# Reading an antibody interface on a nuclear transport factor 2 family protein

A loop glutamate stands out on our target, a nuclear transport factor 2 family protein from Zunongwangia: both chains of the starting antibody Fv converge on it. The site also takes in neighbouring strands and a helical stretch. Every structure and outcome here is computed, so experiments could tell a different story about binding.

Target sequence: MSLRGKKLVEEFYRLFSNEPKEATALLHPEVTLDWYSSTGYRKLNKTNLTDLIKEMNVSYESLRLETYKTIKEDQNVVIYFSYYVKTIENPEEELPFGDFMVIWELKENLLYKGSQISQLPH

Starting Fv: VH: QVQLVQSGAEVKKPGASVKVSCKASGYISQSEQMHWVRQAPGQGLEWMGNIYMFLPFKKYAPRLQDRVTMTRDTSTSTVYMELSSLRSEDTAVYYCARDRFGTPAYWGQGTTVTVSS VL: DVVMTQSPLSLPVTLGQPASISCKSSQSYVSKNGKTYLNWFQQRPGQSPRRLIYEVSKRDSGVPDRFSGSGSGTDFTLKISRVEAEDVGVYYCMQRVGAISTFGQGTRLEIK

Predicted starting complex, target first:
Amino acid sequence: MSLRGKKLVEEFYRLFSNEPKEATALLHPEVTLDWYSSTGYRKLNKTNLTDLIKEMNVSYESLRLETYKTIKEDQNVVIYFSYYVKTIENPEEELPFGDFMVIWELKENLLYKGSQISQLPH
Amino acid sequence: QVQLVQSGAEVKKPGASVKVSCKASGYISQSEQMHWVRQAPGQGLEWMGNIYMFLPFKKYAPRLQDRVTMTRDTSTSTVYMELSSLRSEDTAVYYCARDRFGTPAYWGQGTTVTVSS
Amino acid sequence: DVVMTQSPLSLPVTLGQPASISCKSSQSYVSKNGKTYLNWFQQRPGQSPRRLIYEVSKRDSGVPDRFSGSGSGTDFTLKISRVEAEDVGVYYCMQRVGAISTFGQGTRLEIK
Repeated sequence: MSLRGKKLVEEFYRLFSNEPKEATALLHPEVTLDWYSSTGYRKLNKTNLTDLIKEMNVSYESLRLETYKTIKEDQNVVIYFSYYVKTIENPEEELPFGDFMVIWELKENLLYKGSQISQLPH
Repeated sequence: QVQLVQSGAEVKKPGASVKVSCKASGYISQSEQMHWVRQAPGQGLEWMGNIYMFLPFKKYAPRLQDRVTMTRDTSTSTVYMELSSLRSEDTAVYYCARDRFGTPAYWGQGTTVTVSS
Repeated sequence: DVVMTQSPLSLPVTLGQPASISCKSSQSYVSKNGKTYLNWFQQRPGQSPRRLIYEVSKRDSGVPDRFSGSGSGTDFTLKISRVEAEDVGVYYCMQRVGAISTFGQGTRLEIK
């Protein structure tokens, strides 16, 4: 049974933390992510997103996602979550990494167009 | 591409402090951390510590922890390394390096610090 | 704490011949994410260091495939299958053990 809607997006973020190849398999070939963060705007394509997911998984001892809410309307899913990390330097202490709200348009049961706002801890 | 540009050469007297800057340009990752590494003339590389741009964490080499301070300015994408109570043995080229995959990957041009009477 | 010992410290090599550099750590370390942060750097005369190898055996982008890394535990090796004139310089291993990174003392590769 293939995942759809909310479950698809929630699964992507679950895989993001541990299974980078499986996470990138849920991205549409033409995926884009418009990301507005505390430090500026970026537009990511599939290559950039794949690289980001890989870098996050290698650069930290662990990543943990805490999902607060997921809402679906038609082909759009909104997810609100926080990331927490344990650094390689201090793996016994979990640190807040950032708060995220993302709207994903789904296409062909894949993540297709994302609009993301985030705030970094400071 | 990410470029790291360091501040210029410095000449200091023993007992003074030096503060070297390292500005990153281009894309900056959310996982961005910077290492500081120094190299005395004719000698090998010595890791001094690292600092995260967007997390409240930094770590100093035990040999230097009483004299080194690393800070950052996220608005200018700049990190700083300050070394106090300078001695002649601190004469070196000081490098910043951007982390990729948990270790230093992309290096700045280096900053020569000379400590002499 | 951690000591990284390279051998040899000086390595004269004939062009086109293989070269091998050993790096031994006083301490074995694998992080909880299952990775060993053992790296190799090249520093050509008058230049900043350049990373060649990360995670024991993975080549950075743009590094020729004549460079290879291997090893586990406390014993690691950098090999150059056919030394070229541009390979002259000093080679450093470096390991991250927990929060601390430590370089080896360096191996100077020369063409004889």

Numbering runs sequentially along each chain, without an antibody scheme, and our glutamate is target Glu89. Each mutant is compared with the reference, the best design so far.

## 1. Heavy-chain tyrosine 52 to asparagine

What happens when a small amide replaces this CDR-H2 ring?

Result: The mutation is predicted to be deleterious. The tyrosine lies against target Tyr60, Thr87 and Glu89 and hydrogen-bonds to Glu89. Asparagine cannot be placed reliably, but it is probably too short to do both jobs.

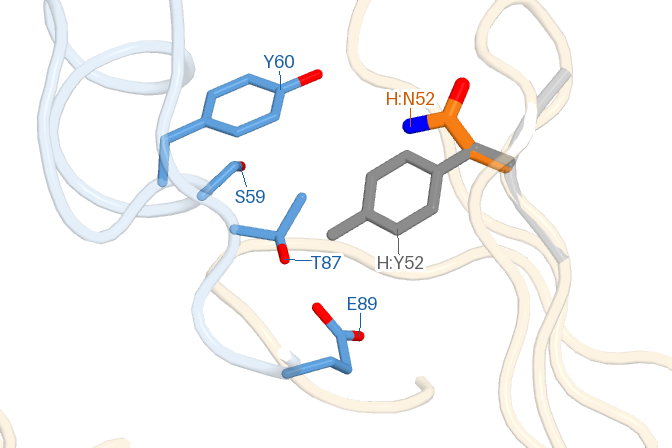
Heavy-chain tyrosine 52 (gray) to asparagine (orange), overlaid on the earlier pose, with target Ser59, Tyr60, Thr87 and Glu89 in blue. Dashes in these pictures mark polar contacts in a single prediction; only those that persist from model to model count as bonds in the text.

## 2. Heavy-chain arginine 100 to valine

How does a short hydrophobic residue fare here in CDR-H3?

Result: The prediction is deleterious. Arginine forms a salt bridge with Glu55 on the target helix, while valine's position is uncertain. The cost may come from losing the reach to touch that glutamate at all.

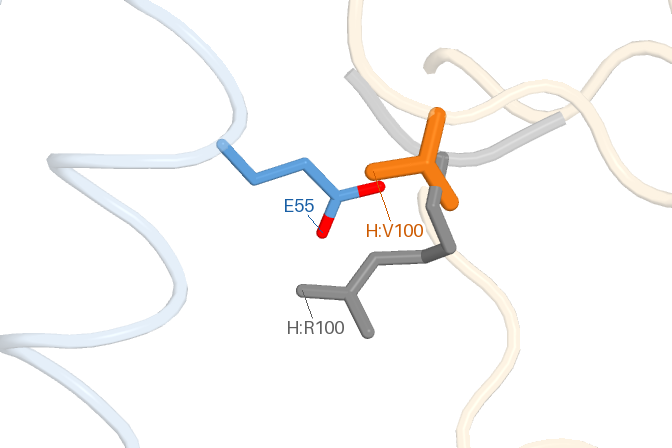
Heavy-chain arginine 100 to valine, with target Glu55.

## 3. Light-chain tyrosine 37 to leucine

What follows from giving up a ring and hydroxyl in CDR-L1?

Result: This is predicted to be neutral, so tyrosine stays. It hydrogen-bonds to the backbone of target Val58 and touches target Ile88, whereas leucine simply rests on Val58. That nonpolar contact, with new ones made by the heavy chain, may offset the lost bond.

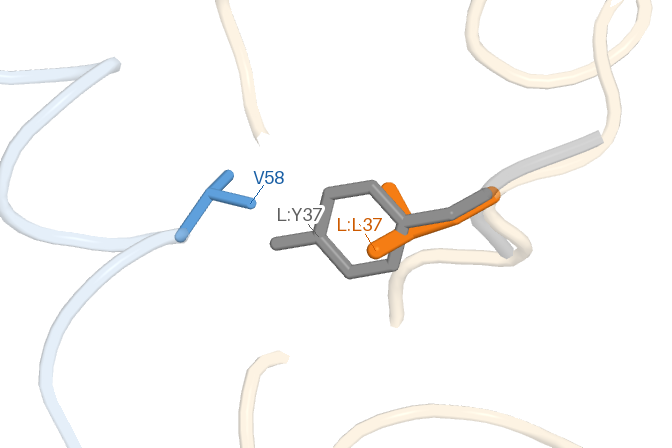
Light-chain tyrosine 37 to leucine, with the old binder overlaid on the new pose, beside target Val58.

## 4. Light-chain asparagine 33 to methionine

Suppose this CDR-L1 side chain becomes longer and less polar: what then?

Result: A deleterious effect is predicted. Methionine keeps a hydrogen bond from its backbone to target Glu61 and leans on target Glu61 and Ile88, but loses asparagine's bond to the backbone of target Tyr60. Its length may be awkward to accommodate, despite the added contact.

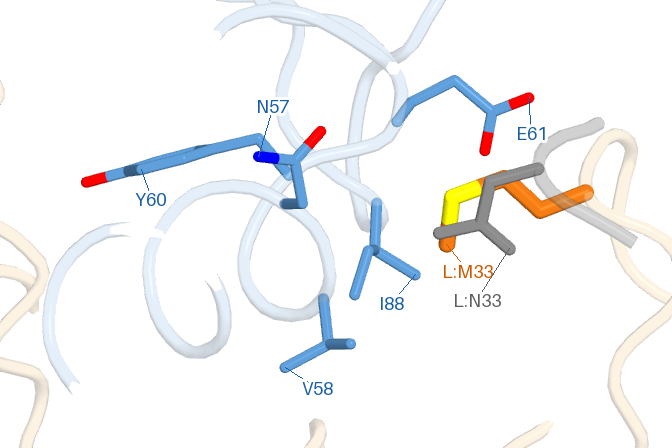
Light-chain asparagine 33 to methionine, with target Asn57, Val58, Tyr60, Glu61 and Ile88.

## 5. Heavy-chain glutamine 30 to proline

How does CDR-H1 respond to a rigid residue?

Result: Proline is predicted to be neutral and is not kept. Both residues touch target Trp35 and Phe97, and proline exchanges target Leu120 for Leu52. This hydrophobic patch appears to accept either shape.

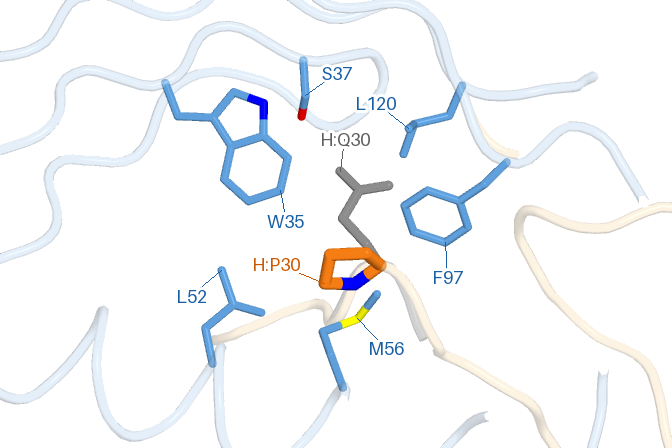
Heavy-chain glutamine 30 to proline, with target Trp35, Ser37, Leu52, Met56, Phe97 and Leu120.

## 6. Heavy-chain leucine 55 to aspartate

What does a negative charge do at this point in CDR-H2?

Result: It is predicted to be strongly deleterious. Leucine nestles against target Tyr60, Val85 and Phe97. Aspartate has no dependable modelled position, but a carboxylate here would likely shed water with little compensation from such nonpolar neighbours.

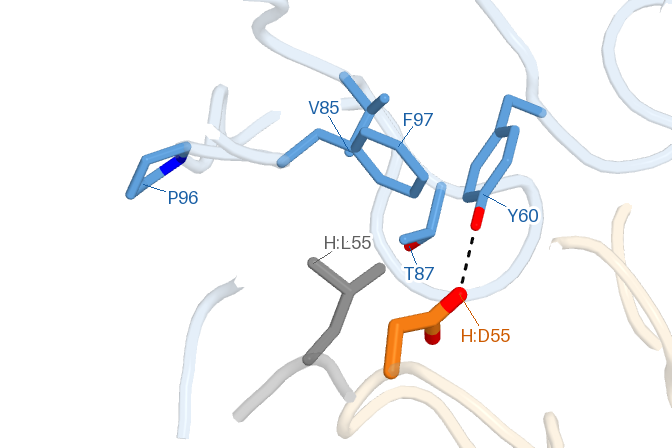
Heavy-chain leucine 55 to aspartate, with target Tyr60, Val85, Thr87, Pro96 and Phe97.

## 7. Light-chain lysine 32 to tyrosine

What should we expect from an aromatic ring here in CDR-L1?

Result: The mutant comes out as deleterious in the prediction. Lysine lies along target Glu61 and hydrogen-bonds to it through its own backbone. Tyrosine's placement is unresolved, so we can only infer that a flexible, positive residue better suits this acidic neighbour.

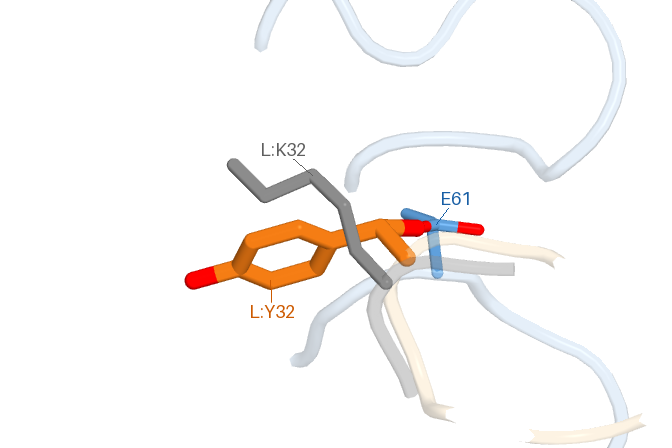
Light-chain lysine 32 to tyrosine, with target Glu61.

## 8. Heavy-chain phenylalanine 57 to histidine

And if this CDR-H2 ring becomes smaller and polar?

Result: The mutation is predicted to be strongly beneficial, and the mutant becomes the reference. Phenylalanine touches target Glu89, Asn90 and Leu95. Histidine keeps the latter two and both contacts and hydrogen-bonds to target Thr87. A ring with polar nitrogens plausibly suits this partly polar surface.

Elsewhere, heavy-chain Gln33 and Tyr52 gain hydrogen bonds to target Ser59, so the benefit may involve a wider adjustment.

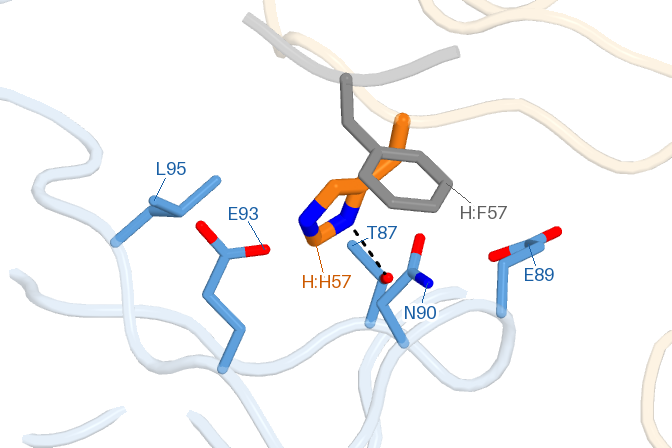
Heavy-chain phenylalanine 57 to histidine, with target Thr87, Glu89, Asn90, Glu93 and Leu95.

## 9. Light-chain lysine 35 to tyrosine

How does tyrosine fare in place of a different CDR-L1 lysine?

Result: Here it is predicted to be beneficial, and it joins heavy-chain His57 in the reference. Lysine has no consistent partner, while tyrosine settles against Asn57 and Val58 on the target helix, probably covering surface that was underused. Heavy-chain His57 also gains a hydrogen bond to target Glu93.

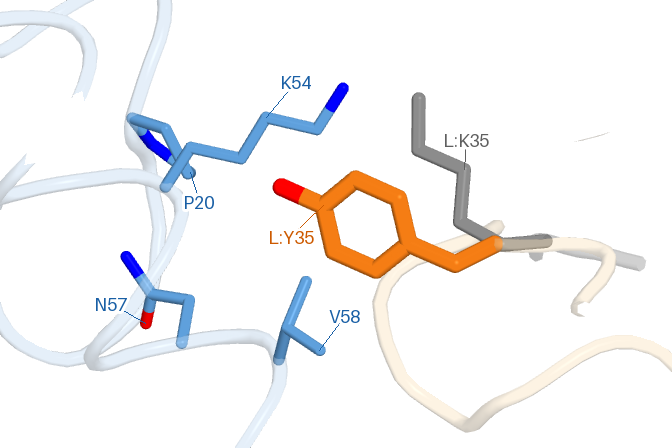
Light-chain lysine 35 to tyrosine, with target Pro20, Lys54, Asn57 and Val58.

## 10. Heavy-chain arginine 100 to tyrosine

What if the CDR-H3 arginine gives way to something large and uncharged?

Result: The predicted effect is neutral, and arginine remains. Tyrosine replaces the salt bridge to target Glu55 with packing against the same residue. Taken with the valine mutant, this suggests that reach matters more than charge.

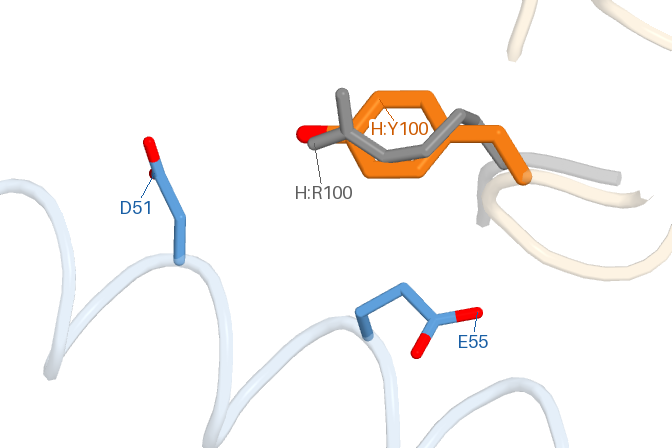
Heavy-chain arginine 100 to tyrosine, with target Asp51 and Glu55.

## 11. Light-chain asparagine 33 to valine

How does a compact, branched residue compare with the amide?

Result: Valine is predicted to be neutral, leaving the reference unchanged. Asparagine now hydrogen-bonds to the backbone of target Asn57, while valine touches target Asn18 instead. Other contacts come and go, but asparagine's bond seems dispensable.

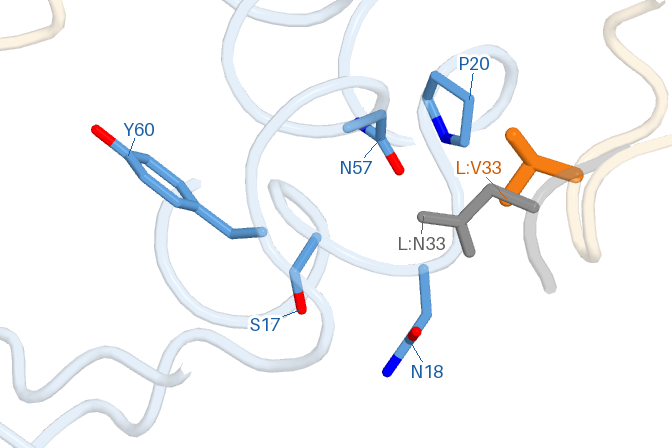
Light-chain asparagine 33 to valine, with target Ser17, Asn18, Pro20, Asn57 and Tyr60.

## 12. Light-chain tyrosine 37 to leucine

What does the mutation from mutant 3 do in the present reference?

Result: This time it is predicted to be beneficial and is carried forward. Leucine preserves tyrosine's contact with target Val58 but cannot bond to its backbone. Light-chain Arg96 takes up that hydrogen bond and touches target Ile88, giving up its salt bridge to target Glu89.

The reference now contains heavy-chain His57 and light-chain Tyr35, which may favor this rearrangement. A mutation's value depends on its background.

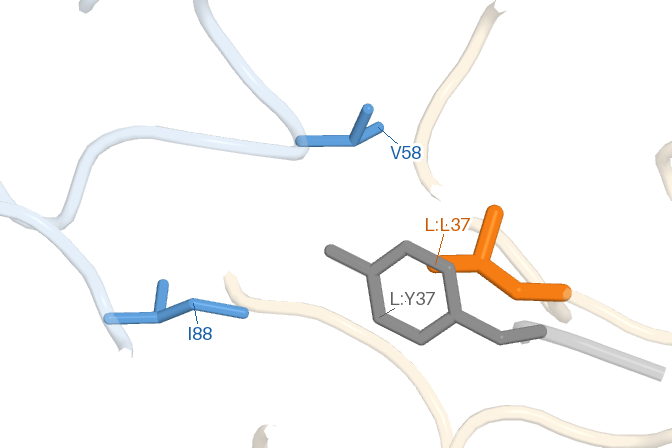
Light-chain tyrosine 37 to leucine, with target Val58 and Ile88.

## 13. Light-chain asparagine 33 to glycine

What happens with no side chain here at all?

Result: The prediction is neutral, and asparagine is retained. It now touches and hydrogen-bonds to target Asn57, which glycine only grazes. That interaction apparently adds little.

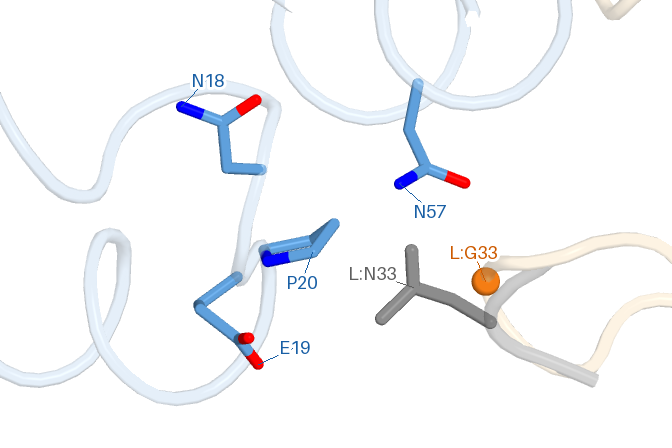
Light-chain asparagine 33 to glycine, with target Asn18, Glu19, Pro20 and Asn57.

## 14. Light-chain alanine 99 to threonine

What do a hydroxyl and some extra bulk do in CDR-L3?

Result: Threonine is predicted to be neutral and is not adopted. Both residues sit against target Ile88 and Glu89, so the added atoms seem to find no new partner.

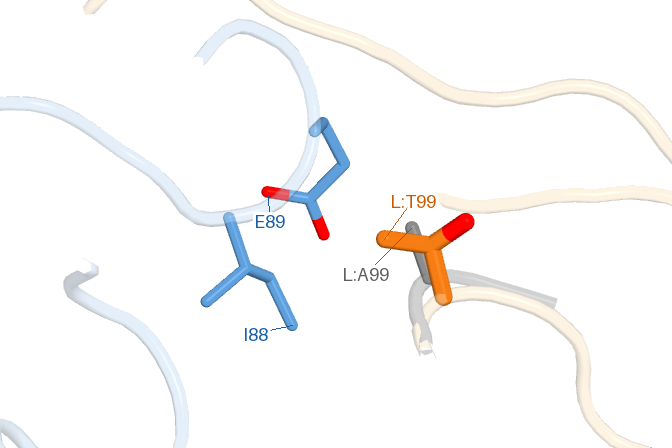
Light-chain alanine 99 to threonine, with target Ile88 and Glu89.

## 15. Heavy-chain lysine 58 to asparagine

What comes of removing this positive charge from CDR-H2?

Result: A neutral effect is predicted, so lysine stays. Either residue merely brushes target Glu89 and Asn90, which probably explains the indifference.

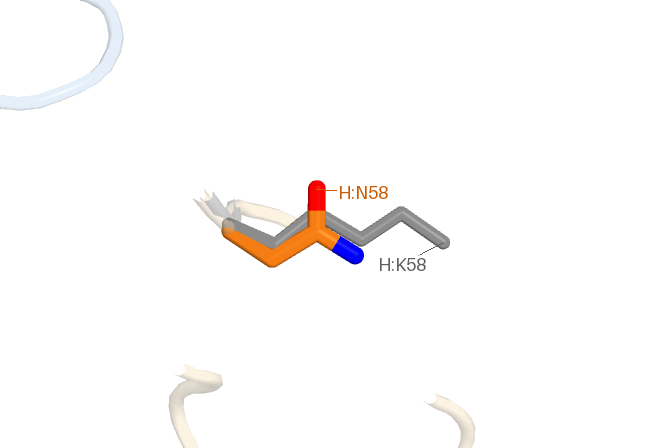
Heavy-chain lysine 58 to asparagine, with no target residue near enough to draw.

## What does this target want?

The best design combines heavy-chain His57 with light-chain Tyr35 and Leu37. Together they are predicted to be strongly beneficial relative to the start, and the interface is modelled with confidence.

Final Fv: VH: QVQLVQSGAEVKKPGASVKVSCKASGYISQSEQMHWVRQAPGQGLEWMGNIYMFLPHKKYAPRLQDRVTMTRDTSTSTVYMELSSLRSEDTAVYYCARDRFGTPAYWGQGTTVTVSS VL: DVVMTQSPLSLPVTLGQPASISCKSSQSYVSKNGYTLLNWFQQRPGQSPRRLIYEVSKRDSGVPDRFSGSGSGTDFTLKISRVEAEDVGVYYCMQRVGAISTFGQGTRLEIK

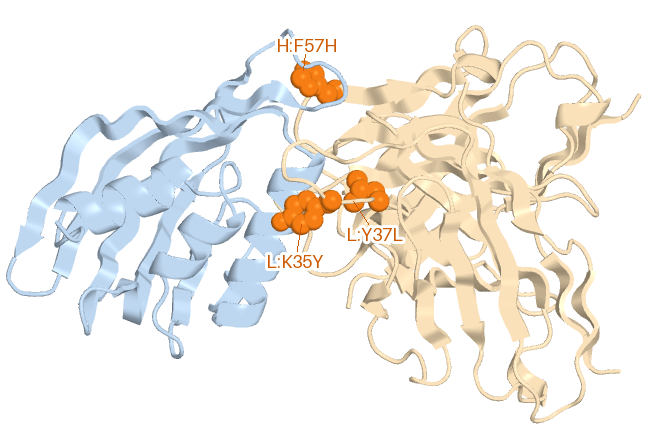
The final complex, with the target pale blue, the binder pale orange and side chains that differ from the start as orange spheres.

Around target Thr87 and Glu89, the predictions favor rings that both pack and hydrogen-bond, as heavy-chain Tyr52 and His57 do. They favor hydrophobic heavy-chain Leu55 against target Val85, and a long side chain at heavy-chain position 100 to reach target Glu55. Light-chain Tyr35 and Leu37 are the preferred cover for target Val58, with light-chain Lys32 beside target Glu61.

Heavy-chain positions 30 and 58 and light-chain position 99 tolerate the substitutions tried, and light-chain position 33 accepts small residues. In the light chain, the predictions argue against tyrosine at 32 and methionine at 33. In the heavy chain, they argue against short replacements at 52 and 100 and, most of all, an acidic residue at 55.